Target, the epsilon subunit of DNA polymerase III from *Boudabousia tangfeifanii* (the sequence may be one domain of it): MPTPAQLLVPSFVAVDFETANRAGAESACQIALVSVVEGQIAGRYTTYLLPPEEYGHFEFTYLHGIDEETVANAPTWHEVAEDIADFVDQRPVYAHNASFDQGVWRALDRYYQLETMPPEFYCSYRTAQKLVPNLINYKLPTVVHALDPAFNLDHHQADSDAEACARIIIALQQKLKRLGY

Starting binder, a nanobody: QVQLQESGGGLVQAGGSLRLSCAASGRPLILYLMGWFRQAPGKEREFVATILFSGRRKYYTDSVKGRFTISRDNAKNTVYLQMNSLKPDDTAVYYCAASNTVTYPFSGESAYEYWGQGTQVTVSS

Residues are numbered sequentially along each chain as shown, not by an antibody scheme. In bacteria, the epsilon subunit is the proofreading exonuclease of the replicative polymerase.

The site on the target has two characters. One side is a strand region running through S35, V37 and A42 to T47, with exposed backbone, small side chains and the ring of Y45. The other is strongly acidic: E82, D83 and D86 lie in a helix beside F87, D89 sits in a nearby loop, and D159 is in another helix. P75 and V80 add a small nonpolar patch.

The starting nanobody meets the strands mainly with CDR3. The backbones of N100 and V102 hydrogen-bond to the target's backbone at R44 and T46, and Y104 rests against P75 and V80. CDR2 faces the acids, with R56, R57, S54 and Y59 all engaging them, while L52 sits against D83 and F53 against F87. From CDR1, L31 touches A42.

Everything here, structures and outcomes alike, comes from computation; none of these proteins was made or tested in a laboratory. Each trial is compared with the incumbent, the best design so far.

**Trial 1: T103Y**

The first substitution is in CDR3, where the binder's T103 makes only marginal contact with the target's T46. Tyrosine puts a large aromatic side chain in place of a small one.

The variant scores level with the incumbent, so the starting design stays. In the model, Y103 does lie against T46. A plausible reading is that this extra surface, on its own, adds too little to register.

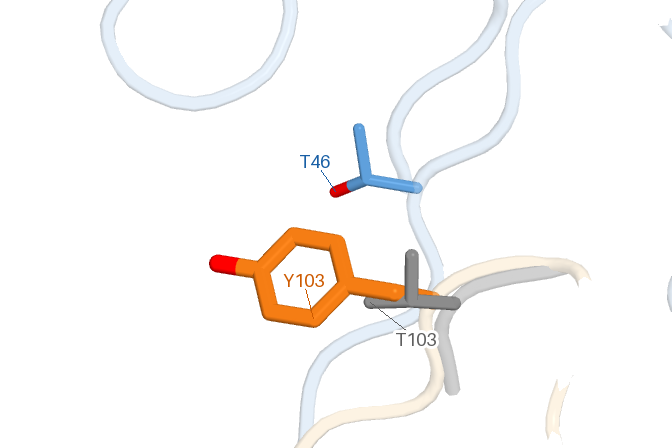
T103Y beside the target's T46, with the old side chain in gray, the new one in orange and the target in blue. In every panel, a dashed line is a polar contact in that particular model; the discussion ignores those that don't recur across predictions.

**Trial 2: R56Y**

In CDR2, the binder's R56 forms salt bridges with D86 and D89 of the target. Tyrosine keeps a sizeable side chain but has no positive charge.

R56Y is inferior by the score, and the incumbent is retained. The model offers no trustworthy placement for Y56, so its contacts cannot be described. The likely reason is the lost charge, since a neutral ring cannot form a salt bridge with either acid.

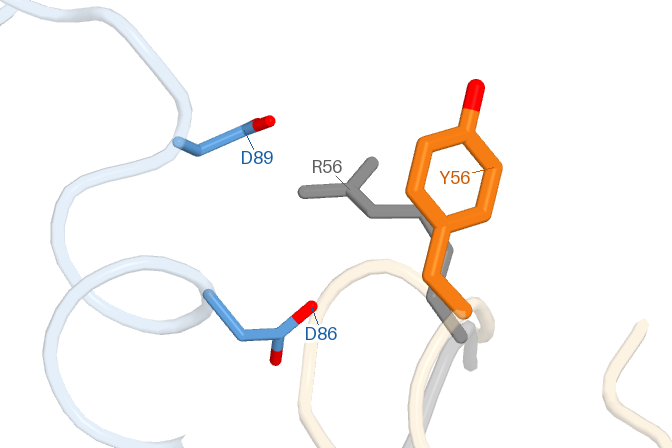
R56Y, with D86 and D89 of the target.

**Trial 3: L52Y**

L52, also in CDR2, rests against the target's D83. The substitution exchanges a compact aliphatic side chain for a larger aromatic one with a hydroxyl group.

The calculation strongly disfavors it, and the starting design remains the incumbent. The new interface is not predicted with confidence. Tyrosine's extra size may be hard to accommodate here, though a single contact with D83 does not prove it.

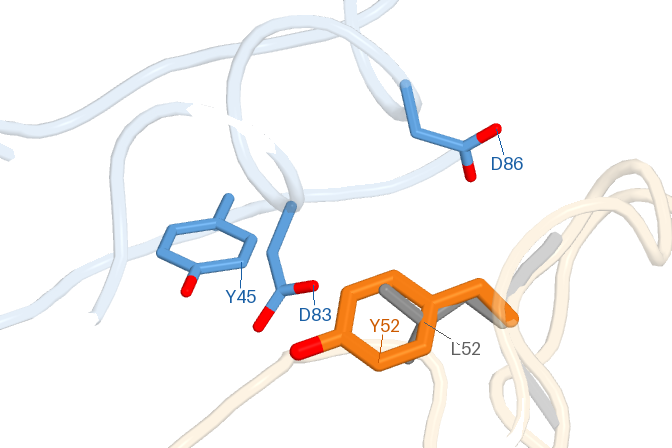
L52Y, laid onto the earlier design's pose, with Y45, D83 and D86 of the target.

**Trial 4: R57G and Y104D**

Two substitutions come together. The binder's R57 forms salt bridges with E82 and D83 and lies along E82, D83 and D86. Y104, in CDR3, covers P75 and V80. Glycine removes the first side chain altogether, and aspartate puts a small, negatively charged group in place of the second.

The pair scores far below the incumbent, which is kept. No reliable pose emerges for either new residue. Both changes discard chemistry that seems to suit the site, a positive charge near acids and an aromatic ring on a nonpolar patch, but the trial cannot divide the predicted loss between them.

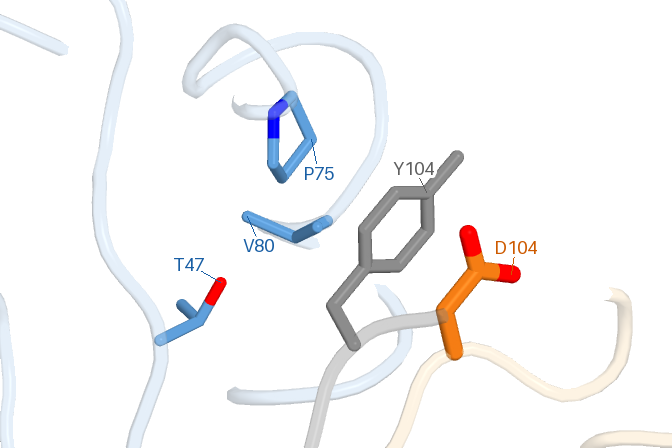
Y104D, laid onto the earlier design's pose, with T47, P75 and V80 of the target.

**Trial 5: R57K**

This trial returns to R57 alone, still in the starting design, with its salt bridges to E82 and D83. Lysine preserves the positive charge but has a smaller, differently shaped charged group.

Affinity is expected to fall sharply, and the incumbent stands. K57 has no confidently modelled contacts. Because the charge is conserved, charge alone does not seem to be enough; arginine's broader head group may matter as well.

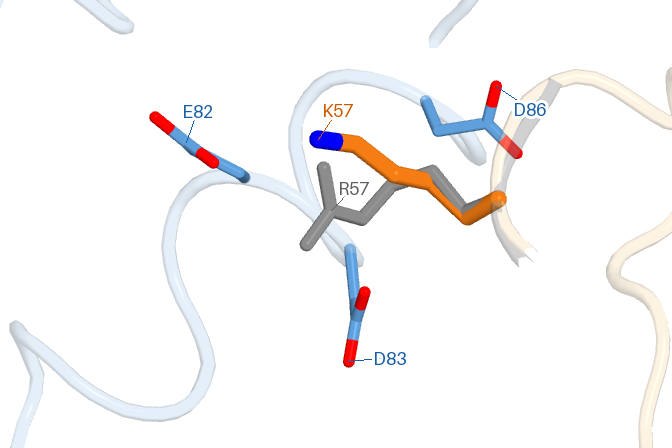
R57K, laid onto the earlier design's pose, with E82, D83 and D86 of the target.

**Trial 6: S54Y and T103Q**

S54 in CDR2 hydrogen-bonds to the target's D86, while T103 in CDR3 only grazes T46. The first becomes a bulky tyrosine, the second a longer, polar glutamine.

Together they produce a large predicted loss, so the starting design continues. The model does not settle on a dependable arrangement for either residue. Tyrosine's bulk in place of a small serine is one possible cause, but S54Y was not tried without T103Q.

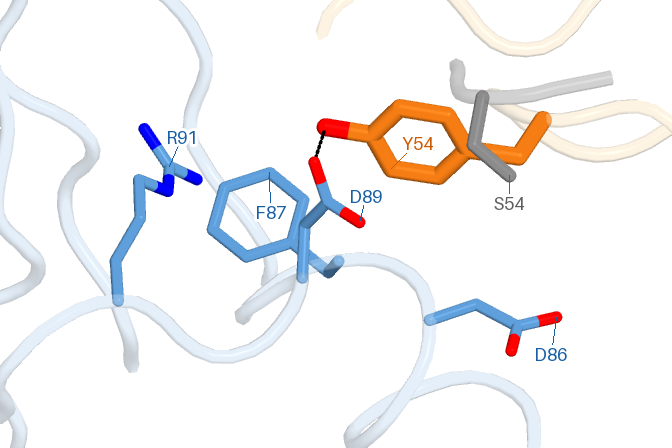
S54Y, with D86, F87, D89 and R91 of the target.

**Trial 7: V102L and Y104F**

Both substitutions are in CDR3 and both are conservative. V102 lies against the target's Y45, and its backbone pairs with R44 and T46; leucine is slightly larger. Y104 covers P75 and V80; phenylalanine keeps the ring and drops the hydroxyl.

The double variant is far inferior by the score, and the incumbent is unchanged. With no confident pose to inspect, the contacts do not explain why such modest changes cost so much, or which of them is responsible.

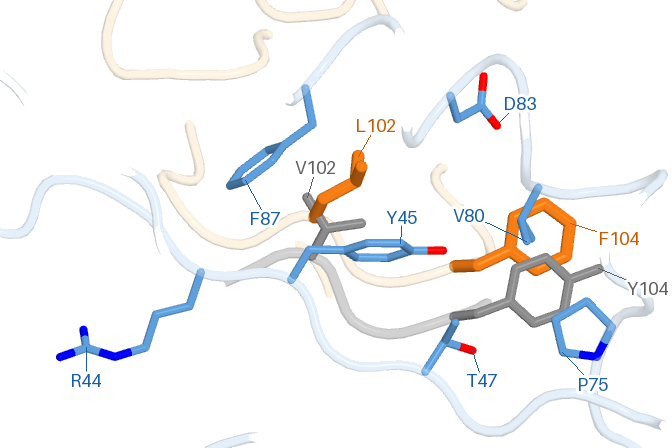
V102L and Y104F, with R44, Y45, T47, P75, V80, D83 and F87 of the target.

**Trial 8: F53W and T103Y**

F53 in CDR2 rests on the target's F87, and tryptophan offers a larger aromatic surface. T103Y, seen alone in Trial 1, is now paired with it.

The pair scores far above the starting design and becomes the new incumbent, carrying both W53 and Y103. W53 reaches Y45 as well as F87, and its backbone hydrogen-bonds to D86. Y103 lies on T46 and hydrogen-bonds to D159. Nearby, L52 now also touches D86, the backbone of S54 bonds to D86, and the side chain of N100 bonds to the backbone of A42. In exchange, R56 gives up its salt bridge with D86 but keeps the one with D89, and R57 no longer lies against D83.

T103Y alone made no difference, so the gain probably depends on tryptophan's larger ring, either by itself or in combination with Y103. F53W alone was not tried.

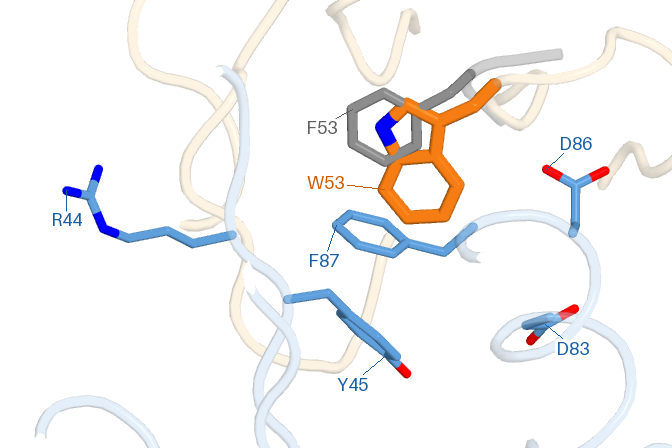
F53W, with R44, Y45, D83, D86 and F87 of the target.

**Trial 9: S54G and Y103A**

In the incumbent, S54 bonds to D86 through both its backbone and its side chain, and Y103 engages T46 and D159. Glycine and alanine remove most of what those side chains offer.

The calculation disfavors the pair by a wide margin, so the incumbent is kept. G54 is left with a faint contact to D86, and A103 with a faint contact to T46. L52 loses its touch on D86, while R57 regains contact with D83. Losing hydrogen-bonding groups at both positions fits the result, but their separate costs are unknown.

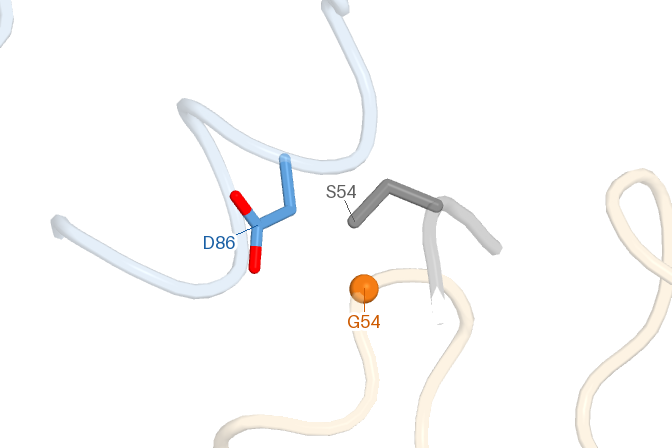
S54G, with D86 of the target.

**Trial 10: L52Y and Y59N**

L52 now touches D83 and D86. Y59, another CDR2 residue, hydrogen-bonds to D83 and lies against it. Tyrosine returns at 52, while asparagine at 59 is smaller and polar, with no ring.

The pair is predicted to reduce affinity greatly, and the incumbent remains. Neither residue is placed with confidence. L52Y was also strongly disfavored alone in the starting design, so it may account for much of the loss; the share due to Y59N is unresolved.

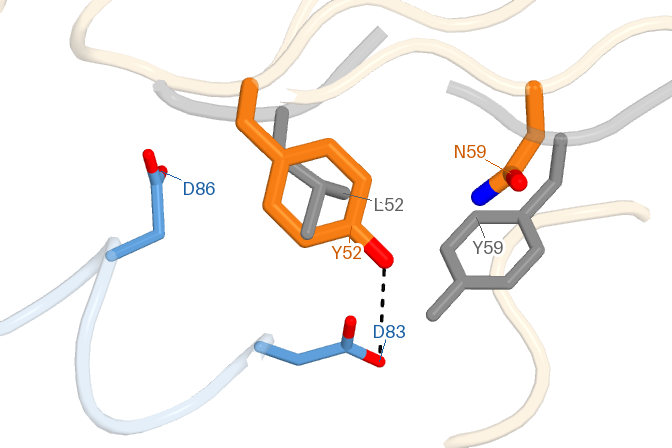
L52Y and Y59N, with D83 and D86 of the target.

**Trial 11: Y59I**

Here Y59 changes alone, from an aromatic residue with a hydroxyl to a purely aliphatic one.

The variant scores below the incumbent, which is retained. I59 holds no steady contact with the target, although R57 regains some contact with D83. Isoleucine's side chain cannot hydrogen-bond to an acid, which probably explains the loss.

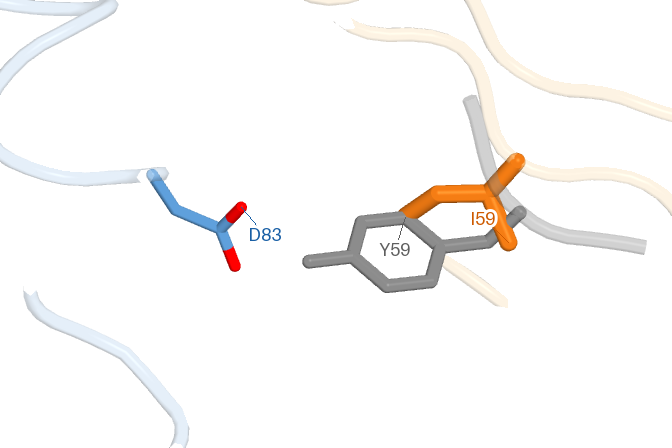
Y59I, with D83 of the target.

**Trial 12: F106H**

In the incumbent, F106 of CDR3 lies against the target's Y45 and D83. Histidine is a smaller, polar aromatic residue that can carry a positive charge.

F106H is superior by the score and joins W53 and Y103 in the new incumbent. H106 hydrogen-bonds to D83, though contact with Y45 is no longer seen. Beside an acid, a polar ring seems better matched than a purely nonpolar one.

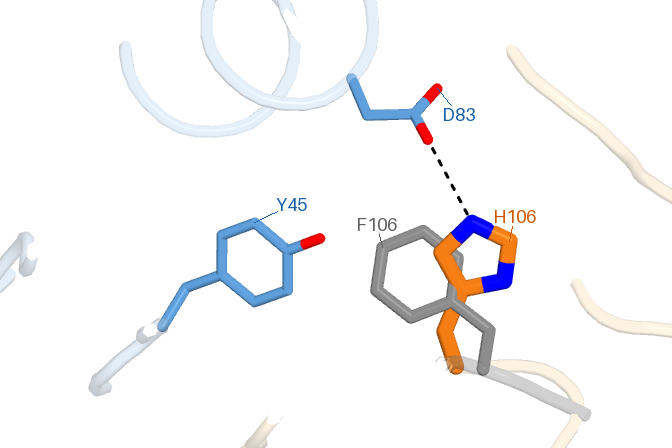
F106H, with Y45 and D83 of the target.

**Trial 13: L31N**

L31 in CDR1 lies against the target's A42. Asparagine is similar in size but polar.

The calculation favors this substitution, and N31 is carried forward with W53, Y103 and H106. N31 keeps the contact with A42 and adds a hydrogen bond to S35. That added polar interaction, made without giving up the old contact, is the likely source of the predicted gain.

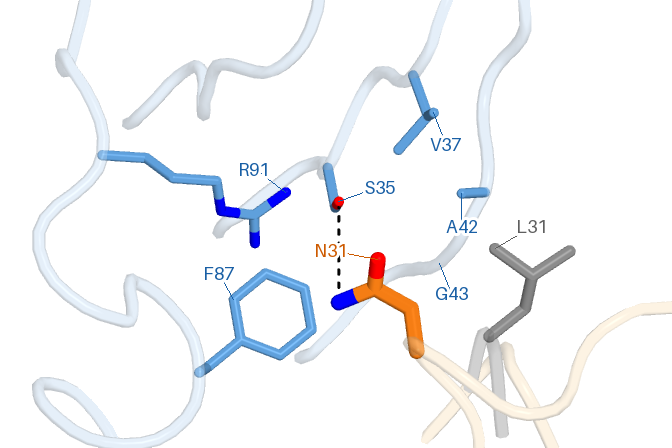
L31N, with S35, V37, A42, G43, F87 and R91 of the target.

**Trial 14: L52R**

Position 52 is tested again, this time with a long, positively charged side chain in place of the leucine that lies on D83.

Binding is predicted to weaken greatly, and the incumbent stays. R52 does form a salt bridge with D83 and still lies against it. Elsewhere, however, T101 loses its contact with R44, and Y103 its hydrogen bond to D159. As with tyrosine, the larger side chain may disturb the surrounding fit by more than its new contact repays.

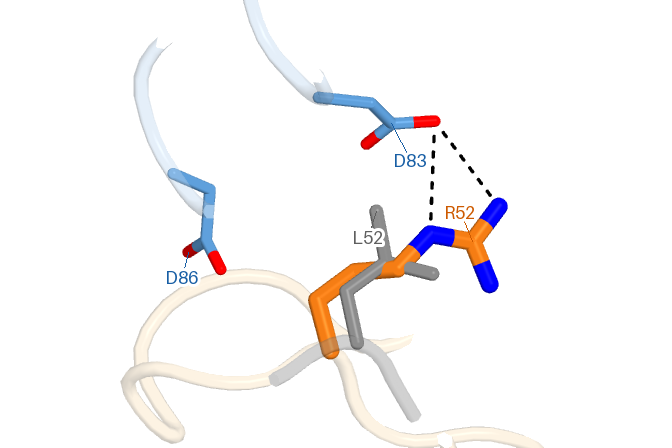
L52R, with D83 and D86 of the target.

**Trial 15: W53L and Y103T**

W53 touches Y45, D86 and F87, and its backbone bonds to D86; Y103 engages T46 and D159. Leucine is smaller and not aromatic, and threonine restores the original residue at 103.

The pair falls far below the incumbent, which is kept. L53 retains only F87, and T103 barely meets T46. N100 also loses its bond to the backbone of A42, and Y104 loses its backbone pairing with T46 and its contact with T47. Less aromatic surface is a reasonable explanation, but the two substitutions cannot be separated.

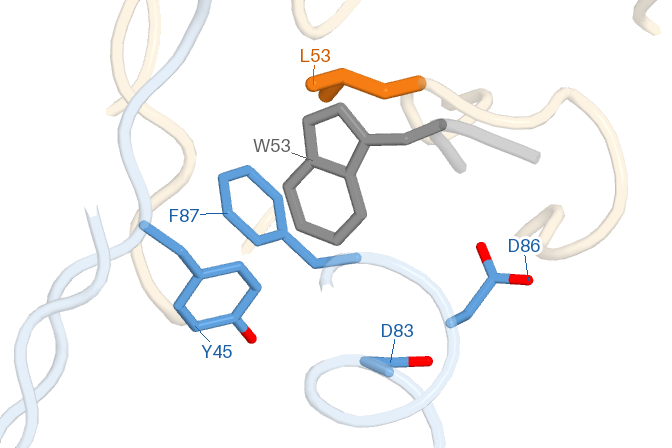
W53L, with Y45, D83, D86 and F87 of the target.

**The final design**

The best design overall is the incumbent from Trial 13, which differs from the start by L31N, F53W, T103Y and F106H. It scores far above the starting nanobody, and its interface is modelled with confidence.

Final binder: QVQLQESGGGLVQAGGSLRLSCAASGRPLINYLMGWFRQAPGKEREFVATILWSGRRKYYTDSVKGRFTISRDNAKNTVYLQMNSLKPDDTAVYYCAASNTVYYPHSGESAYEYWGQGTQVTVSS

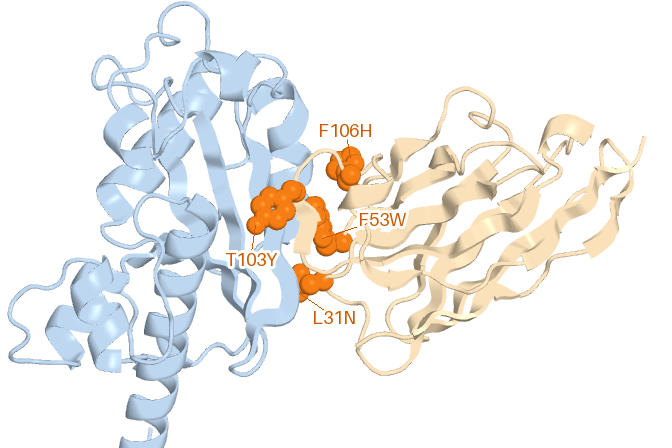
The final complex, with the target in pale blue, the binder in pale orange and the side chains that differ from the start as orange spheres.

**What this target wants from a binder**

The predictions favor a CDR2 that answers the acidic helix with specific side chains, not just positive charge. Arginine is preferred at 57, where even lysine is strongly disfavored, and at 56, where tyrosine loses the salt bridges. Tyrosine suits 59, where it bonds to D83 and isoleucine cannot. Leucine is best kept at 52: tyrosine and arginine both fail there by the score, the latter despite gaining a salt bridge. Serine at 54 appears useful for reaching D86, though its replacements were tested only alongside other changes.

Aromatic surface is favored at 53, where tryptophan spans Y45 and F87, and at 103, where tyrosine reaches T46 and D159. The evidence for these two is linked, since tyrosine at 103 did nothing alone and tryptophan was never isolated. Small polar gains come more clearly from histidine at 106, facing D83, and asparagine at 31, facing S35.

Along the strands, V102 and Y104 supply backbone pairing and cover Y45, P75 and V80. Keeping both is the cautious choice, although their replacements too were tested only in pairs. What to avoid, then, is extra bulk at 52, loss of arginine at 56 or 57, and the assumption that a new contact with an acid will pay for disturbance elsewhere.